Designing a Minibinder for a Roseburia Phosphopantetheine-Protein Transferase

This site on a phosphopantetheine-protein transferase from an unclassified Roseburia mixes lysines and arginines with acidic groups, hydrophobic side chains and exposed loop backbone. A binder must cover the nonpolar surface while compensating polar groups for the water they lose. All structures and binding outcomes described here were predicted by computer, and none was measured.

Target sequence: MVKLYYAKITNLYDEKCFEEKIKQVKEKRQVRIFEYCQKKDRCRSLAASLLLKMALEREGICYDEVCFAQKTGGKPYLLLQSGLFFSLAHAQEMAVCVIADQEVGVDVERKDRLTGKKEEQKLKIAKKMLTPEEWKLWKKEEYRTETLISIWTKKESYVKMTGRGLTEKLMTIDTLSNAFYQQMLLDDMYILSVCTALVDEGGVRIENMSNYL

Starting binder, 63 residues: MMLSDMPIDELKRLLPKLRRELKEARKRSPEDPANRALIERLENAIDAIEVHLEIHDDNAPPF

Structure prediction before any mutation:
């Protein structure tokens, strides 16, 4: 079982809306959000936190009773609901939250990132990021920029699923074989990857929660 | 800390600190397994941050 919640964050750009919504998340989370220097980063982080709150409430969990802990690599997890897992991501004007019955990671990115980058810059990324098998895929797809973004979101979703942080060399994380991925396009622009260690044959159930922000 | 949770301006400030730490670690004994592990972790983190910045930095300075 994998449930994906996503939302546009633009309503939170309104200061009155932000001030009303920030009160709905845990105080420790509020402190973390205000540590961001940029308003848009605060809005993205708040949106992700609100999605998590609503996702947990959909599971019948009382948010006020939730306790978060962190793994060694910094991944937050639910201390008191050991069979329930989550992962958060945001990019540009979108926030996402995934809930699963197994360890899960999610990442999201606009498909048009790297548009306009020189080929030298794309090659620099590829040299640091791609495994030999991913190089073969990129070549097969005619060195399309979108393929690099697709692979990147898979690698990030994997790192989030494992919770180990920045400990693995990117070019050794072979997204073609190392885990199970479900990838999709949201709003015709956002490439999203969900990573699990075990196959999820039920597919991803998706809800747009933009109206609740 | 996951990379997708860190704003671009924080990563830009972190990167030179990690590069300096790597430079200092490379000056220490190559025989020390803990130092070799540190070098590897720093190299991996720097590469990941550089890829992340190349994908997400559209040449706008931090606000």
């Amino acid at each position: 079982m994998v449930k994906l919640y996503y939302a546009k964050i633009t309503n939170l750009y309104d200061e009155k809306c932000f001030e009303e919504k920030i009160k709905q998340v845990k105080e420790k989370r509020q402190v973390r959000i205000f540590e961001y220097c940029q308003k848009k980063d605060r809005c993205r982080s708040l949106a992700a936190s609100l999605l998590l709150k609503m996702a947990l409430e959909r599971e019948g969990i009382c948010y006020d009773e939730v306790c978060f802990a962190q793994k060694t690599g910094g991944k937050p997890y639910l201390l008191l609901q050991s069979g329930l897992f989550f992962s958060l991501a945001h990019a540009q004007e979108m926030a996402v939250c995934v809930i699963a019955d197994q360890e899960v990671g999610v990442d999201v990115e606009r498909k048009d990132r790297l548009t306009g980058k020189k080929e030298e810059q794309k090659l620099k990324i590829a040299k640091k990021m791609l495994t030999p098998e991913e190089w073969k895929l990129w070549k097969k797809e005619e060195y399309r920029t979108e393929t690099l973004i697709s692979i990147w979101t898979k690698k990030e979703s994997y790192v989030k699923m494992t919770g180990r942080g920045l400990t693995e060399k990117l070019m050794t994380i072979d997204t073609l074989s190392n885990a199970f991925y479900q990838q999709m396009l949201l709003d015709d622009m956002y490439i999203l990857s969900v990573c699990t260690a075990l196959v999820d044959e039920g597919g991803v159930r998706i809800e747009n929660m933009s109206n609740y922000l | 800390m996951m990379l997708s949770d860190m704003p671009i301006d924080e990563l830009k400030r972190l990167l030179p600190k990690l590069r300096r730490e790597l430079k200092e670690a490379r000056k220490r004994s190559p025989e020390d397994p803990a130092n070799r592990a540190l070098i590897e972790r720093l190299e991996n983190a720097i590469d990941a941050i550089e890829v992340h910045l190349e994908i997400h930095d559209d040449n706008a300075p931090p606000f």

Every change was made in the binder, and each design was built from and compared with the best design so far.

1. With H52F+E54H, computed binding went up. In the binder's second helix, Phe52 lay against the target's Trp152 as histidine had, offering a less polar ring. His54 kept the glutamate's contact with the target's Ile125, though not its backbone hydrogen bond to Lys117 in this model. The binder's Phe63 also settled onto the target's Lys124 and Ile125. Better nonpolar packing may explain the gain, and both changes were kept.

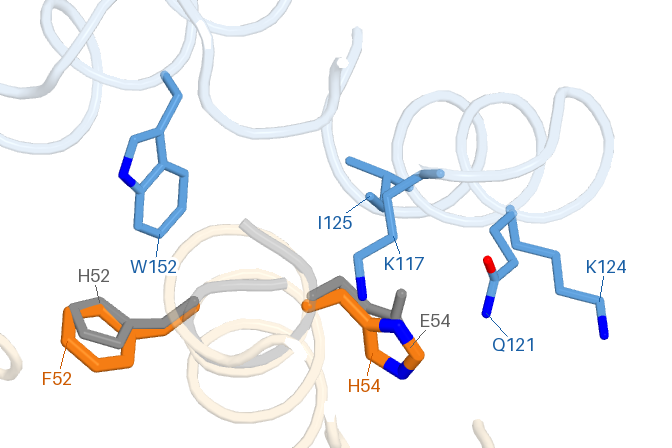
H52F and E54H near the target's Lys117, Ile125 and Trp152, with old side chains gray, new ones orange and target residues blue. These views use one predicted model apiece and draw its polar contacts as dashes; some don't hold up in repeat predictions, and the text doesn't count them.

2. M1Q+A48Q raised predicted affinity. Ala48, in the second helix, had only grazed the target. Gln48 reached its Leu166 and Leu170 and hydrogen-bonded to the backbone of Gly165 and Glu168, plausibly because a neutral amide suits exposed peptide groups. At the binder's N-terminus, Gln1 made a backbone hydrogen bond to the target's Gly73. The pair was carried forward, its separate contributions unknown.

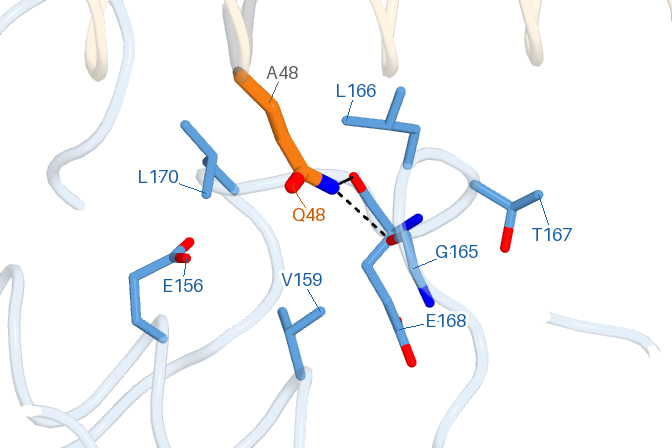
A48Q beside the target's Gly165, Leu166, Glu168 and Leu170.

3. The predicted effect of S4G+P7S was positive. In the binder's N-terminal loop, Gly4 gave up the serine's hydrogen bond to the target's Lys160, while Ser7 rested on Tyr36 as proline had. Nearby, the binder's Asp5 gained a salt bridge to the target's Arg29, and Met2 packed against Gly74 and Lys75. A more flexible loop may have let these neighbors settle. Both changes were retained.

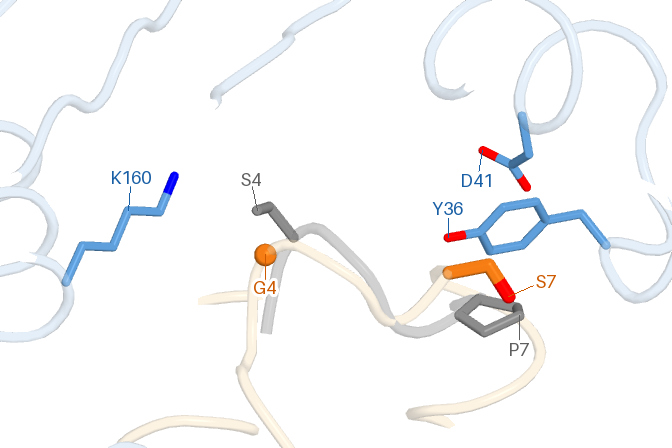
S4G and P7S with the target's Tyr36, Asp41 and Lys160.

4. For I49L+P61D, predicted affinity was much lower. Ile49, in the second helix, had touched the target's Leu166, but its isomer leucine made no lasting contact. Position 61, in the binder's tail, had no stable target partner before or after, although Phe63 left the target's Ile125. Gln48 also lost its bond to the target's Gly165. Removing proline may have loosened the tail, but the contacts hardly explain so large a drop.

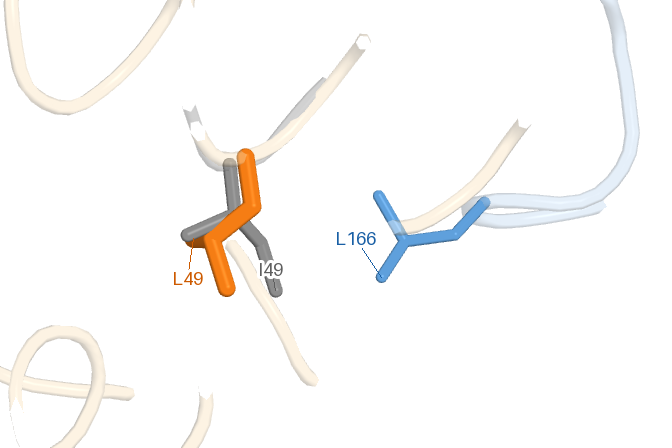
I49L next to the target's Leu166.

5. Computed binding went down with D5E+F63V. In the N-terminal loop, Asp5 had formed salt bridges to the target's Arg29 and Arg32 and a hydrogen bond to Tyr36. The longer glutamate kept only the Arg29 bridge and the backbone bonds. At the C-terminus, valine lost the phenylalanine's packing on the target's Lys124, Ile125 and Lys128. Either loss could have mattered.

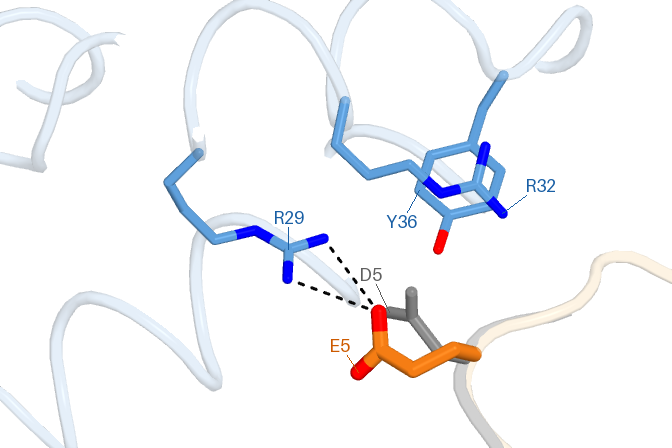
D5E among the target's Arg29, Arg32 and Tyr36.

6. R41K+I49R had a negative predicted effect. In the binder's second helix, Arg41 had rested against the target's Thr167, which lysine did not steadily reach, and Arg49 only brushed Leu166. The binder's Asn44 also lost its hold on Thr167. The grip on this target loop seemed to weaken, and arginine, like leucine, failed to reproduce the packing of Ile49.

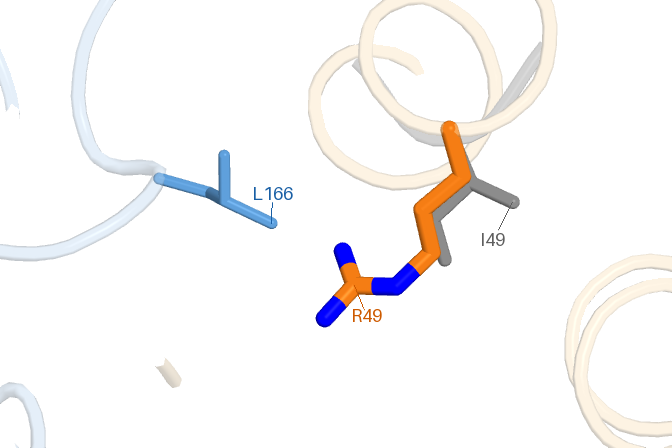
I49R beside the target's Leu166.

7. Predicted affinity was lower for D5S+F63Y. Ser5 preserved the backbone hydrogen bonds to the target's Arg32 and Tyr36 but had no charge to pair with the arginines. Tyr63 packed and hydrogen-bonded at the target's Lys124 while leaving Ile125 and Lys128. Together with the glutamate result, this suggested that both charge and length mattered at position 5, although position 63 changed each time too.

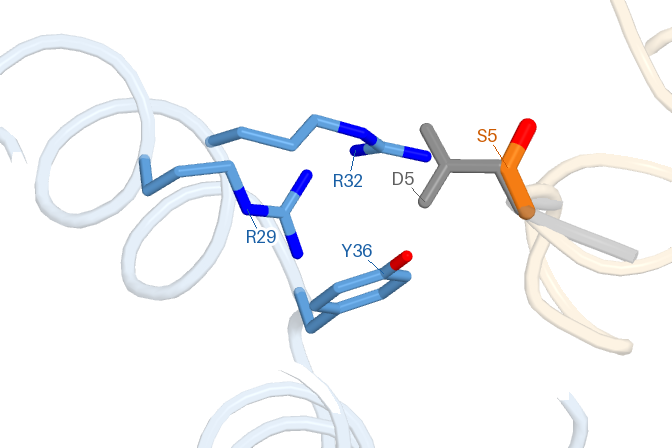
D5S with the target's Arg29, Arg32 and Tyr36.

8. D47G+Q48W left computed binding essentially unchanged. Glycine removed the binder's salt bridge from Asp47 to the target's Lys128 and introduced a residue that helices tolerate poorly. Trp48 spread over the target's Trp152, Val159, Leu166, Leu170 and Ile173 and kept a hydrogen bond to the Glu168 backbone. The added burial may have offset the losses, but neither change was adopted.

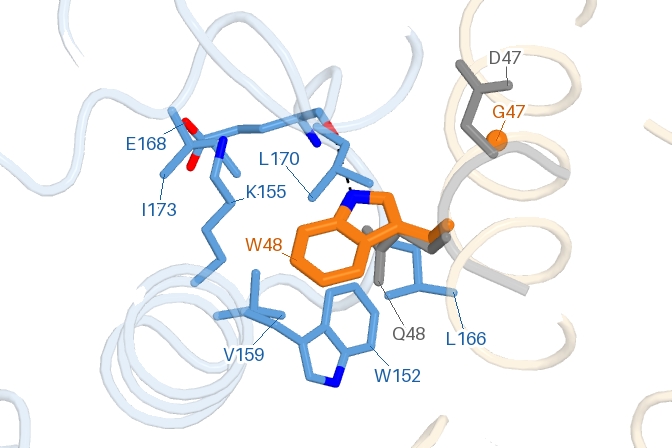
D47G and Q48W near the target's Trp152, Val159, Leu166 and Leu170.

9. With Q1K+D58Q, computed binding fell sharply. Lys1 made only glancing contact, like the glutamine in the best design so far. Just beyond the second helix, neutral Gln58 gave up the aspartate's salt bridge to the target's Arg113 and lay against its Arg44 and His90 instead. The binder shifted position, and its Asp5 lost the target's Arg29. Asp58 may therefore have helped anchor the whole arrangement.

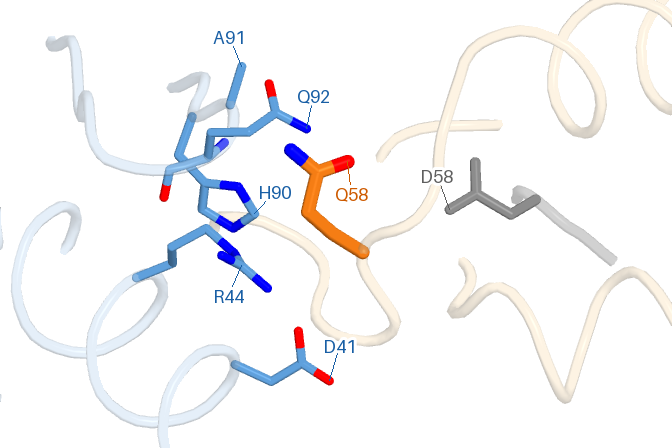
D58Q near the target's Asp41, Arg44 and His90, with the old binder laid onto the new pose.

10. The predicted effect of M2L+N44Q was negative. In the N-terminal loop, Met2 had lain along the target's Gly74, Lys75 and Lys160, whereas the branched leucine moved to Tyr36 and His90. In the second helix, Gln44 lost the asparagine's hydrogen bond to the target's Thr167 backbone and its contact with Glu168. Both changes preserved chemical character, so shape and reach were the likely problems.

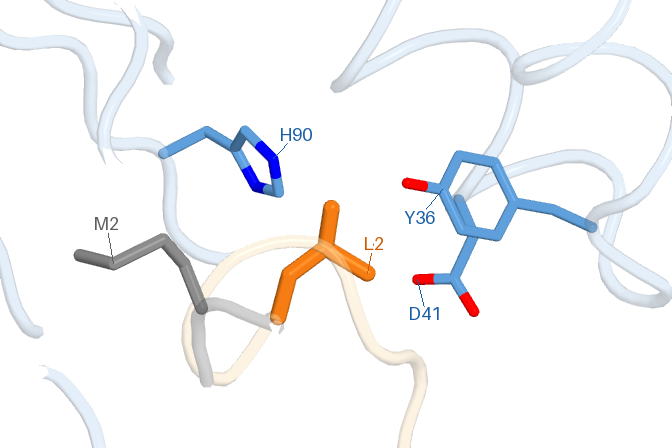
M2L with the target's Tyr36, Asp41 and His90, the old binder superimposed on the new pose.

11. D9N+Q48E lowered predicted affinity. In the first helix, Asn9 removed a like-charge encounter with the target's Asp41 but lost a hydrogen bond to Gln38. Glu48 still touched the target's Leu166 and Leu170, yet made none of the glutamine's bonds to the loop backbone. A carboxylate cannot donate hydrogen bonds, and this one sat close to the target's Glu156, which probably repelled it.

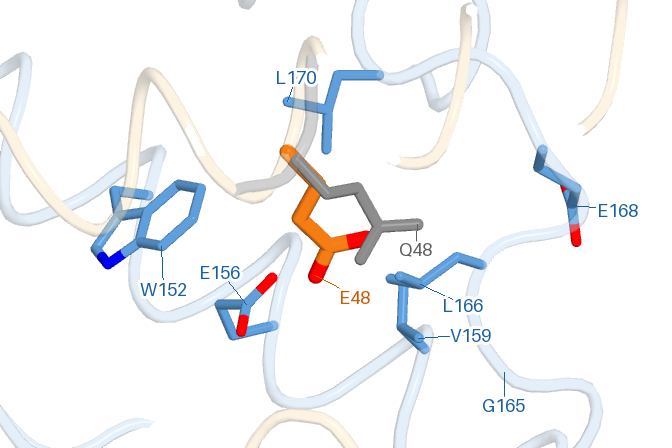
Q48E near the target's Glu156, Gly165, Glu168 and Leu170.

12. For E10T+Q48M, computed binding went down. Glu10, in the first helix, had paired with the target's Arg32 and leaned on Tyr36. Threonine did neither, and the binder's Asp5 lost its salt bridges as well. Met48 packed against the target's Leu166, Glu168 and Leu170 without hydrogen bonding. Nonpolar contact apparently could not make up for the combined polar losses.

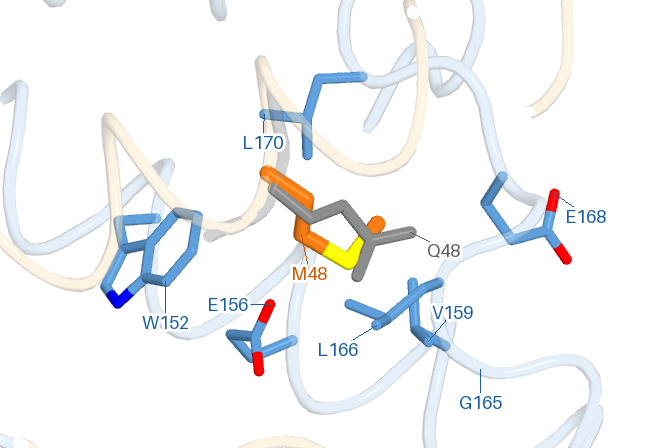
Q48M beside the target's Leu166, Glu168 and Leu170.

13. I55L+D57E had a strongly negative predicted effect. Near the end of the second helix, Leu55 touched the target's Arg113, Leu114 and Trp152 as isoleucine had. In the following loop, Glu57 remained at the fringe of the target's Arg113 and Lys117. The distant Asp5 of the binder lost its salt bridges, but the local contacts did not explain the decline.

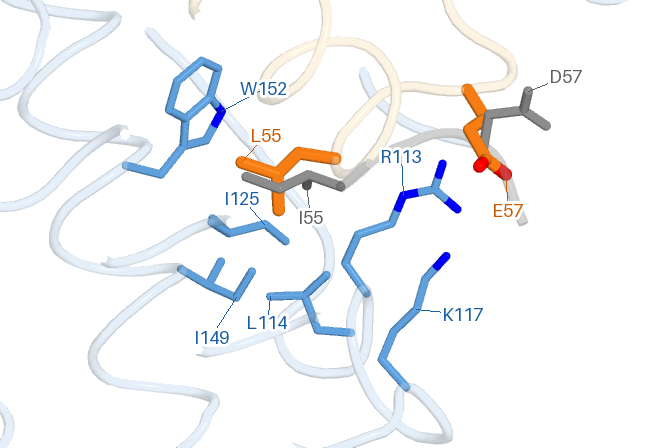
I55L and D57E near the target's Arg113, Leu114, Lys117 and Trp152.

14. Predicted affinity was far lower with A45K+H56K. In the second helix, Ala45 had nestled against the target's Leu166, backbone bonded to backbone, and lysine lost that contact. Lys56 formed a salt bridge to the target's Glu109 in place of the histidine's hydrogen bond, but dropped the backbone bond to Arg113. The binder shifted and its Asp5 lost its salt bridges, perhaps because the long side chains did not fit.

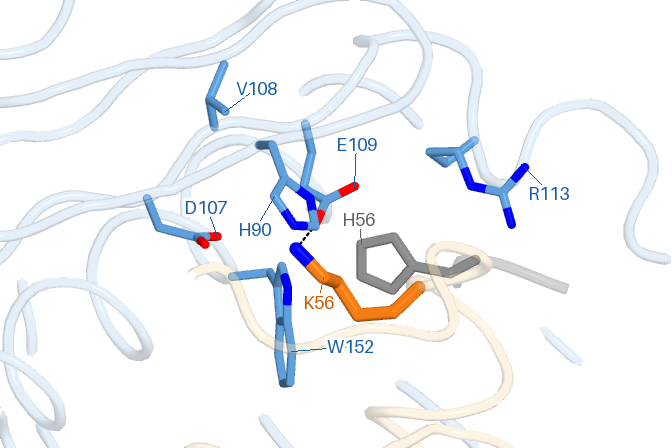
H56K with the target's His90, Glu109 and Arg113.

15. Computed binding declined with Q1R+V51A. The terminal Arg1 paired with the target's Glu35 but also approached the like-charged Arg32. In the second helix, Val51 had fitted among the target's Lys128, Met129, Trp152 and Leu170, and alanine reached only Trp152. An underfilled hydrophobic pocket was a plausible cause.

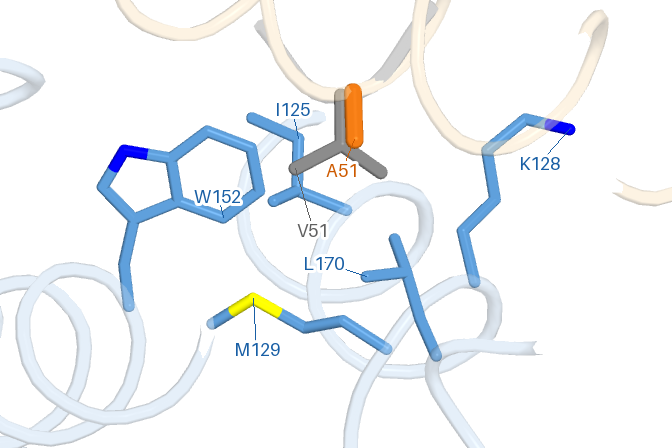
V51A among the target's Lys128, Met129, Trp152 and Leu170.

16. For D58H+F63L, the predicted effect was negative. His58 stayed on the target's Arg113, with a hydrogen bond replacing the salt bridge. Leu63 kept the phenylalanine's packing partners and added backbone bonds to the target's Gln121 and Lys124, while the binder's Gln48 lost its bond to Gly165. Losing the charge at position 58, as with glutamine, may have contributed.

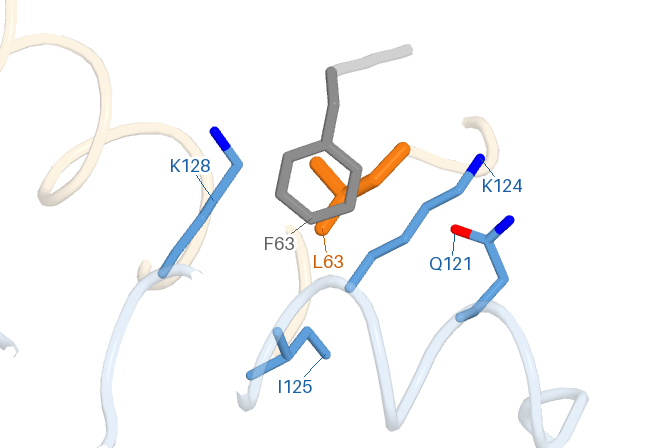
F63L against the target's Gln121, Lys124, Ile125 and Lys128.

The best overall was design 3, carrying M1Q+S4G+P7S+A48Q+H52F+E54H. Its predicted affinity was much higher than that of the starting binder, and its interface was modelled with confidence.

Final binder: QMLGDMSIDELKRLLPKLRRELKEARKRSPEDPANRALIERLENAIDQIEVFLHIHDDNAPPF

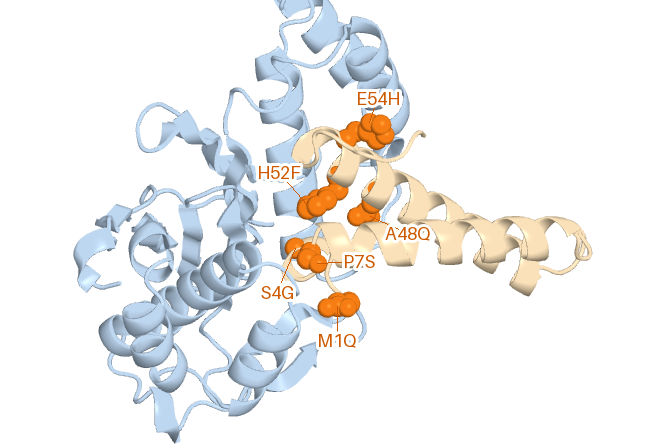
The final complex, with the target pale blue, the binder pale orange and side chains that differ from the start as orange spheres.

Because changes came in pairs, preferences at single positions remained inferences. The predictions favored a nonpolar face on the binder's second helix, with Val51, Phe52 and Ile55 around the target's Trp152. Against the target's loop from Gly165 to Leu170, they favored the binder's short amide Asn44, small Ala45, β-branched Ile49 and a neutral hydrogen-bond donor at position 48, where glutamine served and tryptophan was tolerated. The binder's His54 and His56 met the target's Ile125 and Glu109.

Around this core, the predictions favored acidic binder residues facing basic target residues: Asp5 and Glu10 at the patch formed by Arg29 and Arg32, and Asp58 at Arg113. They also favored a flexible N-terminal loop bearing Met2 and a tail retaining Pro61 and Phe63. They argued against neutralizing those acids, placing a negative charge near the target's Glu156, shrinking Val51, putting lysines at binder positions 45 and 56, or assuming that chemically similar side chains were interchangeable.